Mutations in a minibinder for a COQ10 START domain protein

The starting design is a 69-residue helical minibinder with no reliably modelled position on its target, the coenzyme Q-binding protein COQ10 START domain-containing protein from Anaerolineales. Every structure and binding effect described here is computed, not measured.

Target sequence: MEFRGSVAVAADQTAVWHILTTPSLVSQCTPRLQGWAALETDAQFQLKFTWGRGSSTVIIPLVLIWQTVTPPTYLQWQGQAQMGSTAVPLQGDFHLSTSDTRQTNLTFSAQLNPPNKFIGHMIQNTAPRLIEHFFNCFKKTVEAV

Starting design: RRERRREFEEFLREFLRRFRGDSSASARMLREVYRFAIEMAEKNDSFVEDNEDDIKKMMRSLEEDLEKE

Each mutant is built on the baseline, the best design up to that point. Mutations always refer to the binder.

1. R35E and F36Y change neighbours in helix 2, neither with definable contacts yet. Carrying both, the binder is predicted to bind better, and becomes the baseline. Tyr36 packs against target Trp51, Phe118, His121 and Met122 and hydrogen-bonds to His121, Asn125 and nearby backbone, while Glu35 only grazes target Arg53. The new hydroxyl may anchor the pose, though neither mutation is isolated.

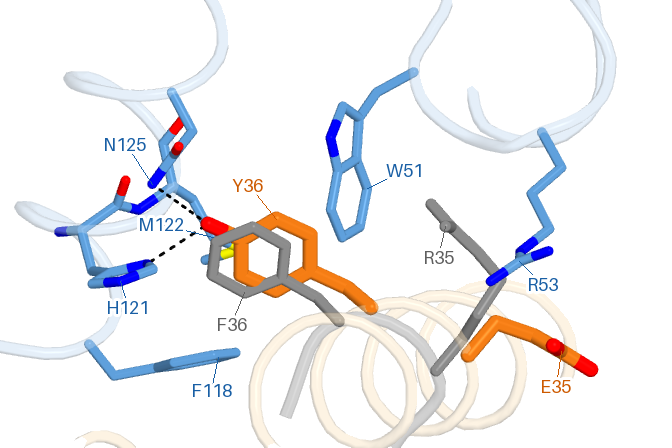
F36Y and R35E near target Trp51, Arg53, His121 and Asn125, with old side chains gray, new ones orange and target residues blue. Here and below, any dashes link polar atoms that lie close in one sampled model; only those that persist from model to model count as bonds in the text.

2. R28Y replaces a helix 2 arginine that brushes target Thr57 and Val58, and S61L a helix 3 serine hydrogen-bonded to target Ser85. Where both are made, predicted affinity falls sharply. The mutant has no dependable pose. Leucine cannot make the serine's bond, but either mutation could be responsible.

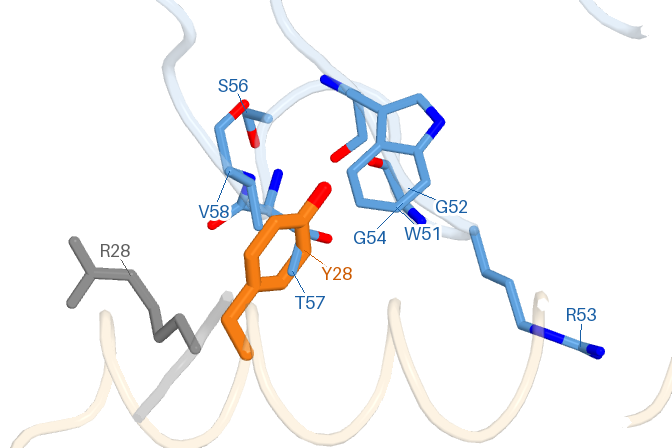
R28Y, overlaid on the baseline pose, near target Ser56, Thr57 and Val58.

3. F47R removes a helix 3 ring that rests on target Phe118 and His121, while S61L again replaces the partner of target Ser85. If tested, this mutant should come out far behind the baseline. Again no clear pose emerges. A charge probably suits this aromatic patch poorly, although S61L is common to both losses.

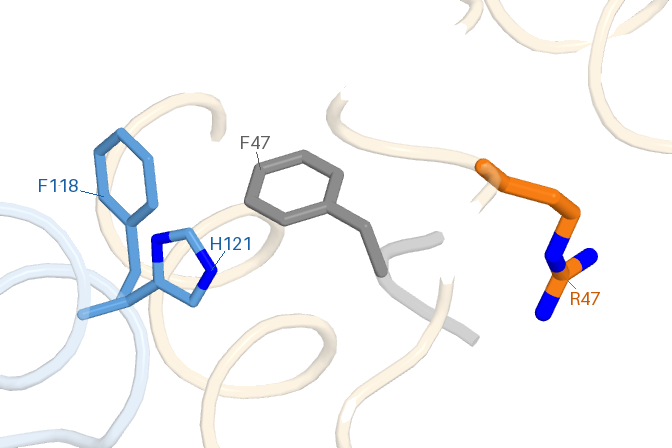
F47R, overlaid on the baseline pose, beside target Phe118 and His121.

4. E32A shortens a helix 2 glutamate that lies on target Trp51, Gly52 and Val58 and hydrogen-bonds to the Arg53 backbone. F47M swaps the ring against target Phe118 and His121 for a flexible chain. After both, the binder is expected to lose affinity, so the baseline stays. Met47 keeps the same partners, but Ala32 lacks the hydrogen bond and binder Met29 leaves target Trp51. Looser packing may outweigh the contacts gained elsewhere.

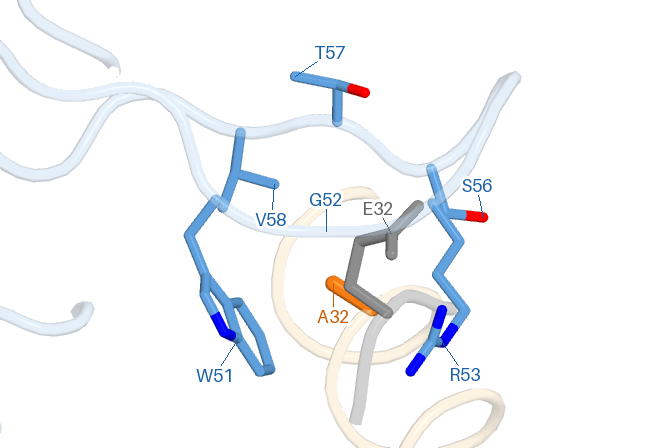
E32A beside target Trp51, Gly52, Arg53 and Val58.

5. N51H and S61K alter helix 3, where Asn51 touches target Phe118 and hydrogen-bonds to its backbone, and Ser61 bonds to target Ser85. With these, the binder should bind better, and both are carried forward. His51 spreads across target Lys117, Phe118 and His121, and Lys61 lies against Ser85. Binder Asp54 now bonds to the Phe118 backbone, and Asp65 to Ser85. Broader coverage, with the old bonds taken over, plausibly explains the gain.

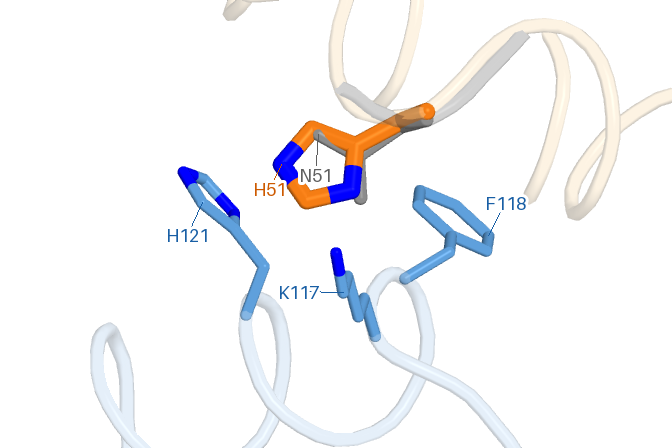
N51H beside target Lys117, Phe118 and His121.

6. V33F and M40R alter helix 2, where Val33 contacts target Trp51 and Phe118, and Met40 contacts target His121. Carrying them, the binder is severely impaired in modelled binding. Phe33 additionally reaches target Met83 and Met122, and Arg40 stays on His121, but binder Asp54 loses its backbone bond. The bulky ring may crowd the interface, or the charge may be unwelcome.

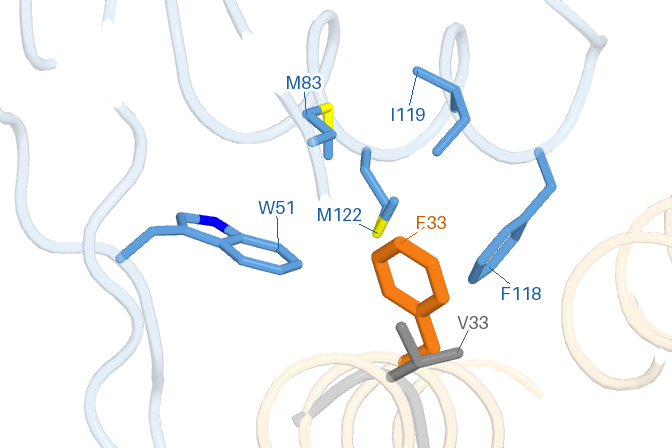
V33F among target Trp51, Met83, Phe118 and Met122.

7. M58H and D65Q alter helix 3, where Met58 sits on target Met83 and Phe118, and Asp65 hydrogen-bonds to both the side chain and backbone of target Ser85. Where they are made, computed affinity drops steeply. His58 makes only glancing contact, Gln65 keeps just the backbone bond, and binder Asp54 loses its bond to target Phe118. Helix 3 seems to give up packing and hydrogen bonds without compensation.

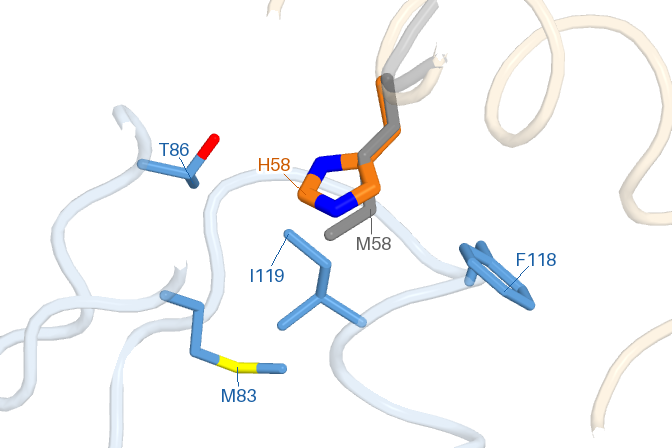
M58H near target Met83, Thr86, Phe118 and Ile119.

8. E32Y and H51Y put tyrosines where Glu32 meets target Trp51, Gly52, Ser56 and Val58, and where His51 meets target Lys117, Phe118 and His121. If tested, the mutant should come out level with the baseline, which stays. Tyr32 hydrogen-bonds to Trp51 and reaches target Met122, while Tyr51 keeps the histidine's partners. Losses elsewhere, including the salt bridge from binder Glu39 to target Arg53, may cancel the gains.

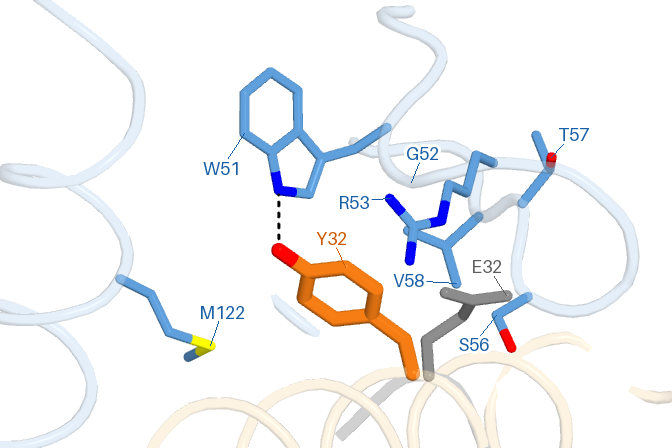
E32Y near target Trp51, Gly52, Val58 and Met122.

9. M58E puts an acid in place of the methionine on target Met83 and Phe118, and L66I changes a helix 3 residue with no lasting target contact. After these, the binder shows a predicted gain in affinity and becomes the baseline. Glu58 hydrogen-bonds to target Thr86 and Asn116 and packs on Thr86 and Ile119, while Ile66 stays clear. The glutamate is the likelier cause, since its carboxylate can satisfy polar groups that methionine leaves unused.

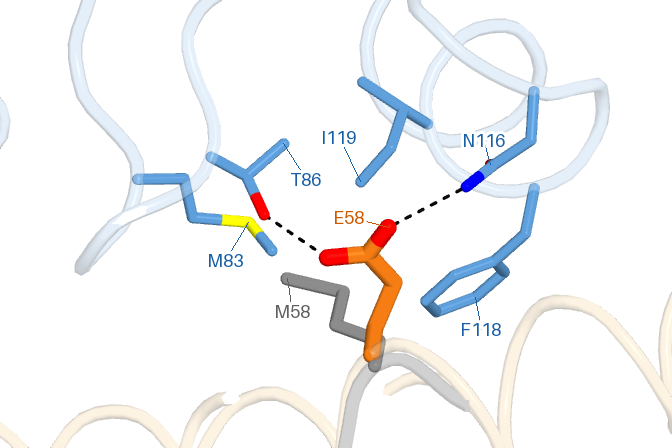
M58E among target Met83, Thr86, Asn116 and Ile119.

10. M29L changes a helix 2 residue nestled against target Trp51, Val58, Ile60 and Met83. E32G removes the side chain lying on target Trp51, Gly52 and Val58 and bonded to the Arg53 backbone. With both, the binder should bind about equally well, and neither is kept. Leu29 retains Val58 and Met83, while Gly32 hardly makes contact. The thinner packing does not explain the tie, but this result makes F47M the stronger suspect in mutant 4.

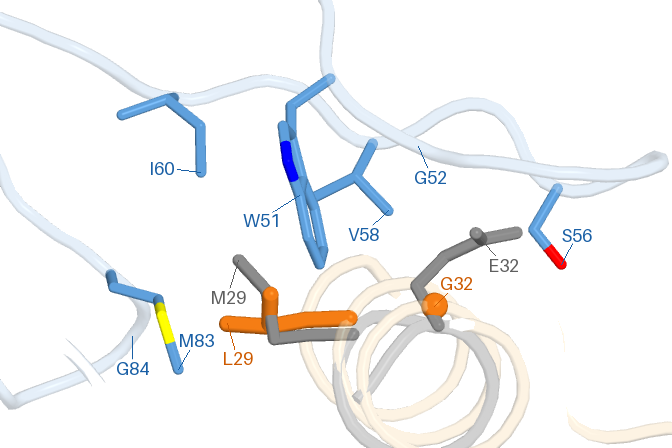
M29L and E32G near target Trp51, Val58, Ile60 and Met83.

11. R18K in helix 1 and A25P in helix 2 change residues with no persistent target contact. Carrying them, the binder is essentially unchanged in predicted binding, and the baseline stands. Neither new residue engages the target. Proline is presumably tolerated because it falls near the start of its helix.

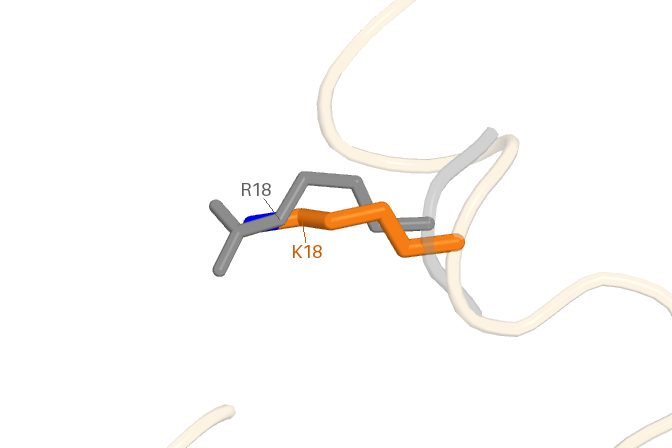
R18K, with no target residue close enough to draw.

12. E39S replaces the helix 2 glutamate salt-bridged to target Arg53, and D50K reverses a helix 3 charge that skims target Lys117. Where both are made, modelled affinity is preserved, leaving the baseline in place. Neither new side chain holds a contact. The bridge appears to add little, as is common for ion pairs exposed to water.

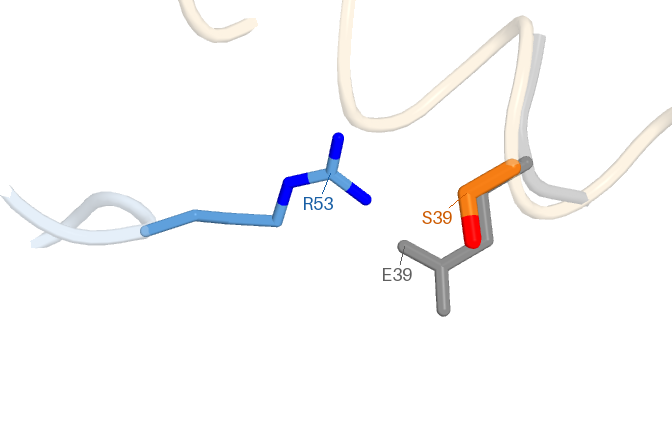
E39S and target Arg53.

13. H51Y enlarges the ring on target Lys117, Phe118 and His121, and E58S shortens the residue bonded to target Thr86 and Asn116. If tested, this mutant should finish even with the baseline, so it is not adopted. Tyr51 keeps all those neighbours, and Ser58 retains only the Asn116 bond. That bond may be what matters most at position 58.

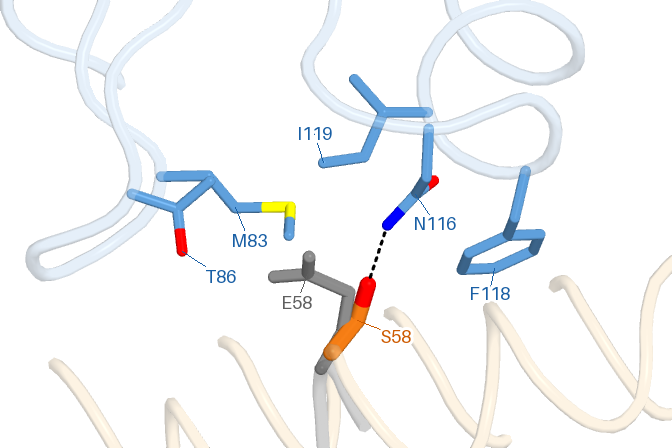
E58S near target Thr86, Asn116 and Ile119.

14. Y36F removes the hydroxyl from the residue hydrogen-bonded to target His121 and Asn125, and D65E lengthens the acid bonded to target Ser85. After both, the binder shows a large predicted loss in affinity. Phe36 still packs against the target helix, but without hydrogen bonds or target Trp51, and Glu65 merely touches Ser85. Binder Met29, Glu32 and Met40 also shed contacts, suggesting that the lost polar anchors hold the binder in register.

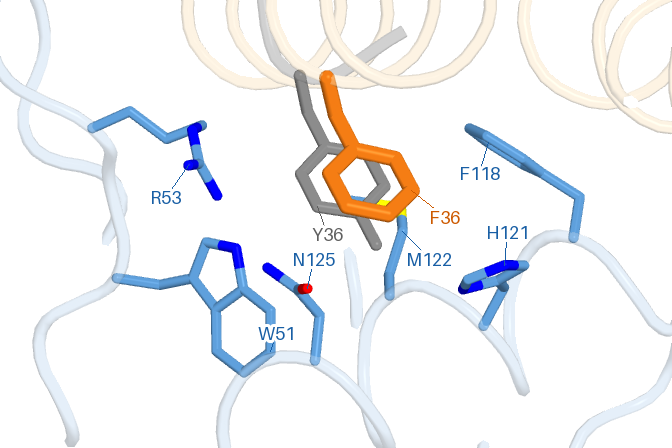
Y36F among target Trp51, Phe118, His121, Met122 and Asn125.

15. F47Y and H51Y change two rings that both rest on target Phe118 and His121, with His51 also touching Lys117. If these are made, the binder is expected to bind much worse. Tyr51 keeps its contacts, but Tyr47 loses Phe118. Because H51Y appears in two neutral mutants, the added hydroxyl at position 47 is the probable cause.

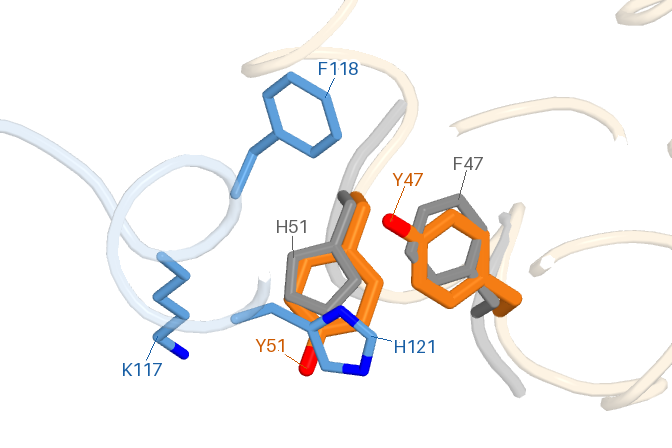
H51Y and F47Y beside target Lys117, Phe118 and His121.

16. M29N replaces the methionine on target Trp51, Val58, Ile60 and Met83, and Y36R the tyrosine spanning target Trp51, Phe118, His121, Met122 and Asn125. Carrying both, the binder is greatly impaired in predicted binding. No credible pose remains. Putting polar or charged side chains on two largely hydrophobic patches probably dismantles the interface.

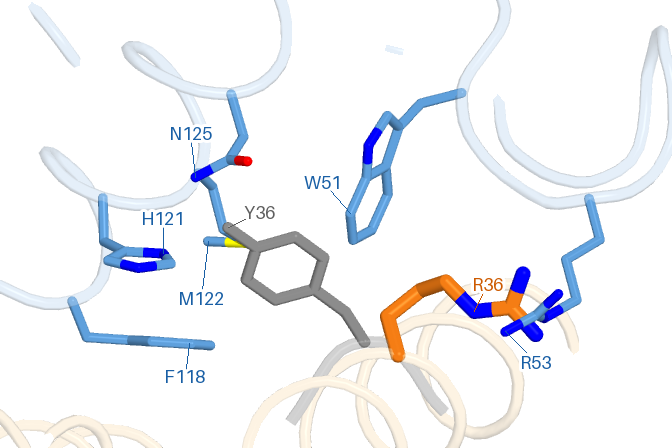
Y36R, overlaid on the baseline pose, near target Trp51, Phe118, His121 and Asn125.

17. F11Y changes a helix 1 residue with no stable target contact, and Y36F again strips the hydroxyl from the partner of target His121 and Asn125. Where they are made, computed affinity falls a long way. Tyr11 stays off the target, Phe36 makes no hydrogen bonds, and binder Glu32, Phe47 and His51 lose contacts. Together with mutants 1 and 14, this points strongly to the Tyr36 hydroxyl, though an effect of F11Y on the fold remains possible.

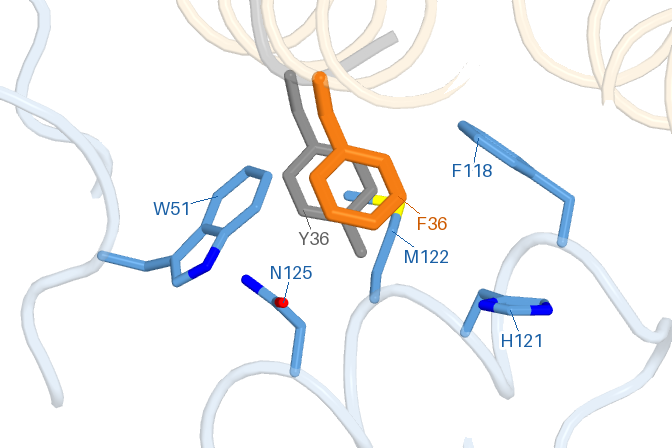
Y36F beside target Trp51, Phe118, His121, Met122 and Asn125.

The best design is mutant 9, carrying R35E, F36Y, N51H, M58E, S61K and L66I. It is predicted to bind far better than the start, with a confidently modelled interface formed by helices 2 and 3.

Final design: RRERRREFEEFLREFLRRFRGDSSASARMLREVYEYAIEMAEKNDSFVEDHEDDIKKEMRKLEEDIEKE

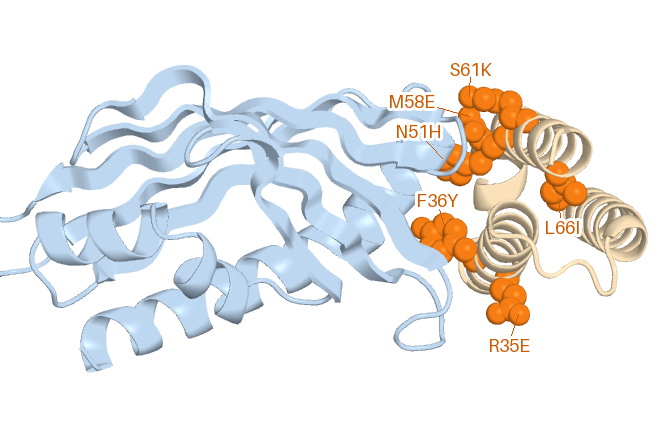
The final complex, with the target pale blue, the binder pale orange and side chains that differ from the start as orange spheres.

The predictions favor a binder that surrounds target Phe118 and His121 and extends onto the strand bearing Trp51. The best-supported requirement is tyrosine at binder position 36, combining ring packing with hydrogen bonds to target His121 and Asn125. Around it they favor phenylalanine at 47, histidine or tyrosine at 51, and methionine or leucine at 29, with Val33 and Met40 best retained. Toward the target's loops, they favor glutamate or serine at 58 to bond with Asn116, and retaining Lys61 by Thr86 and Asp65 by Ser85. Binder positions 18, 25, 32, 39 and 50 look tolerant.

Since every mutant carries two mutations, the cautions are inferences. The predictions argue against losing the hydroxyl at 36 or adding one at 47, and against charge at 36, 40 or 47. They also disfavor asparagine at 29, extra bulk at 33, histidine at 58, leucine at 61 and a longer side chain at 65.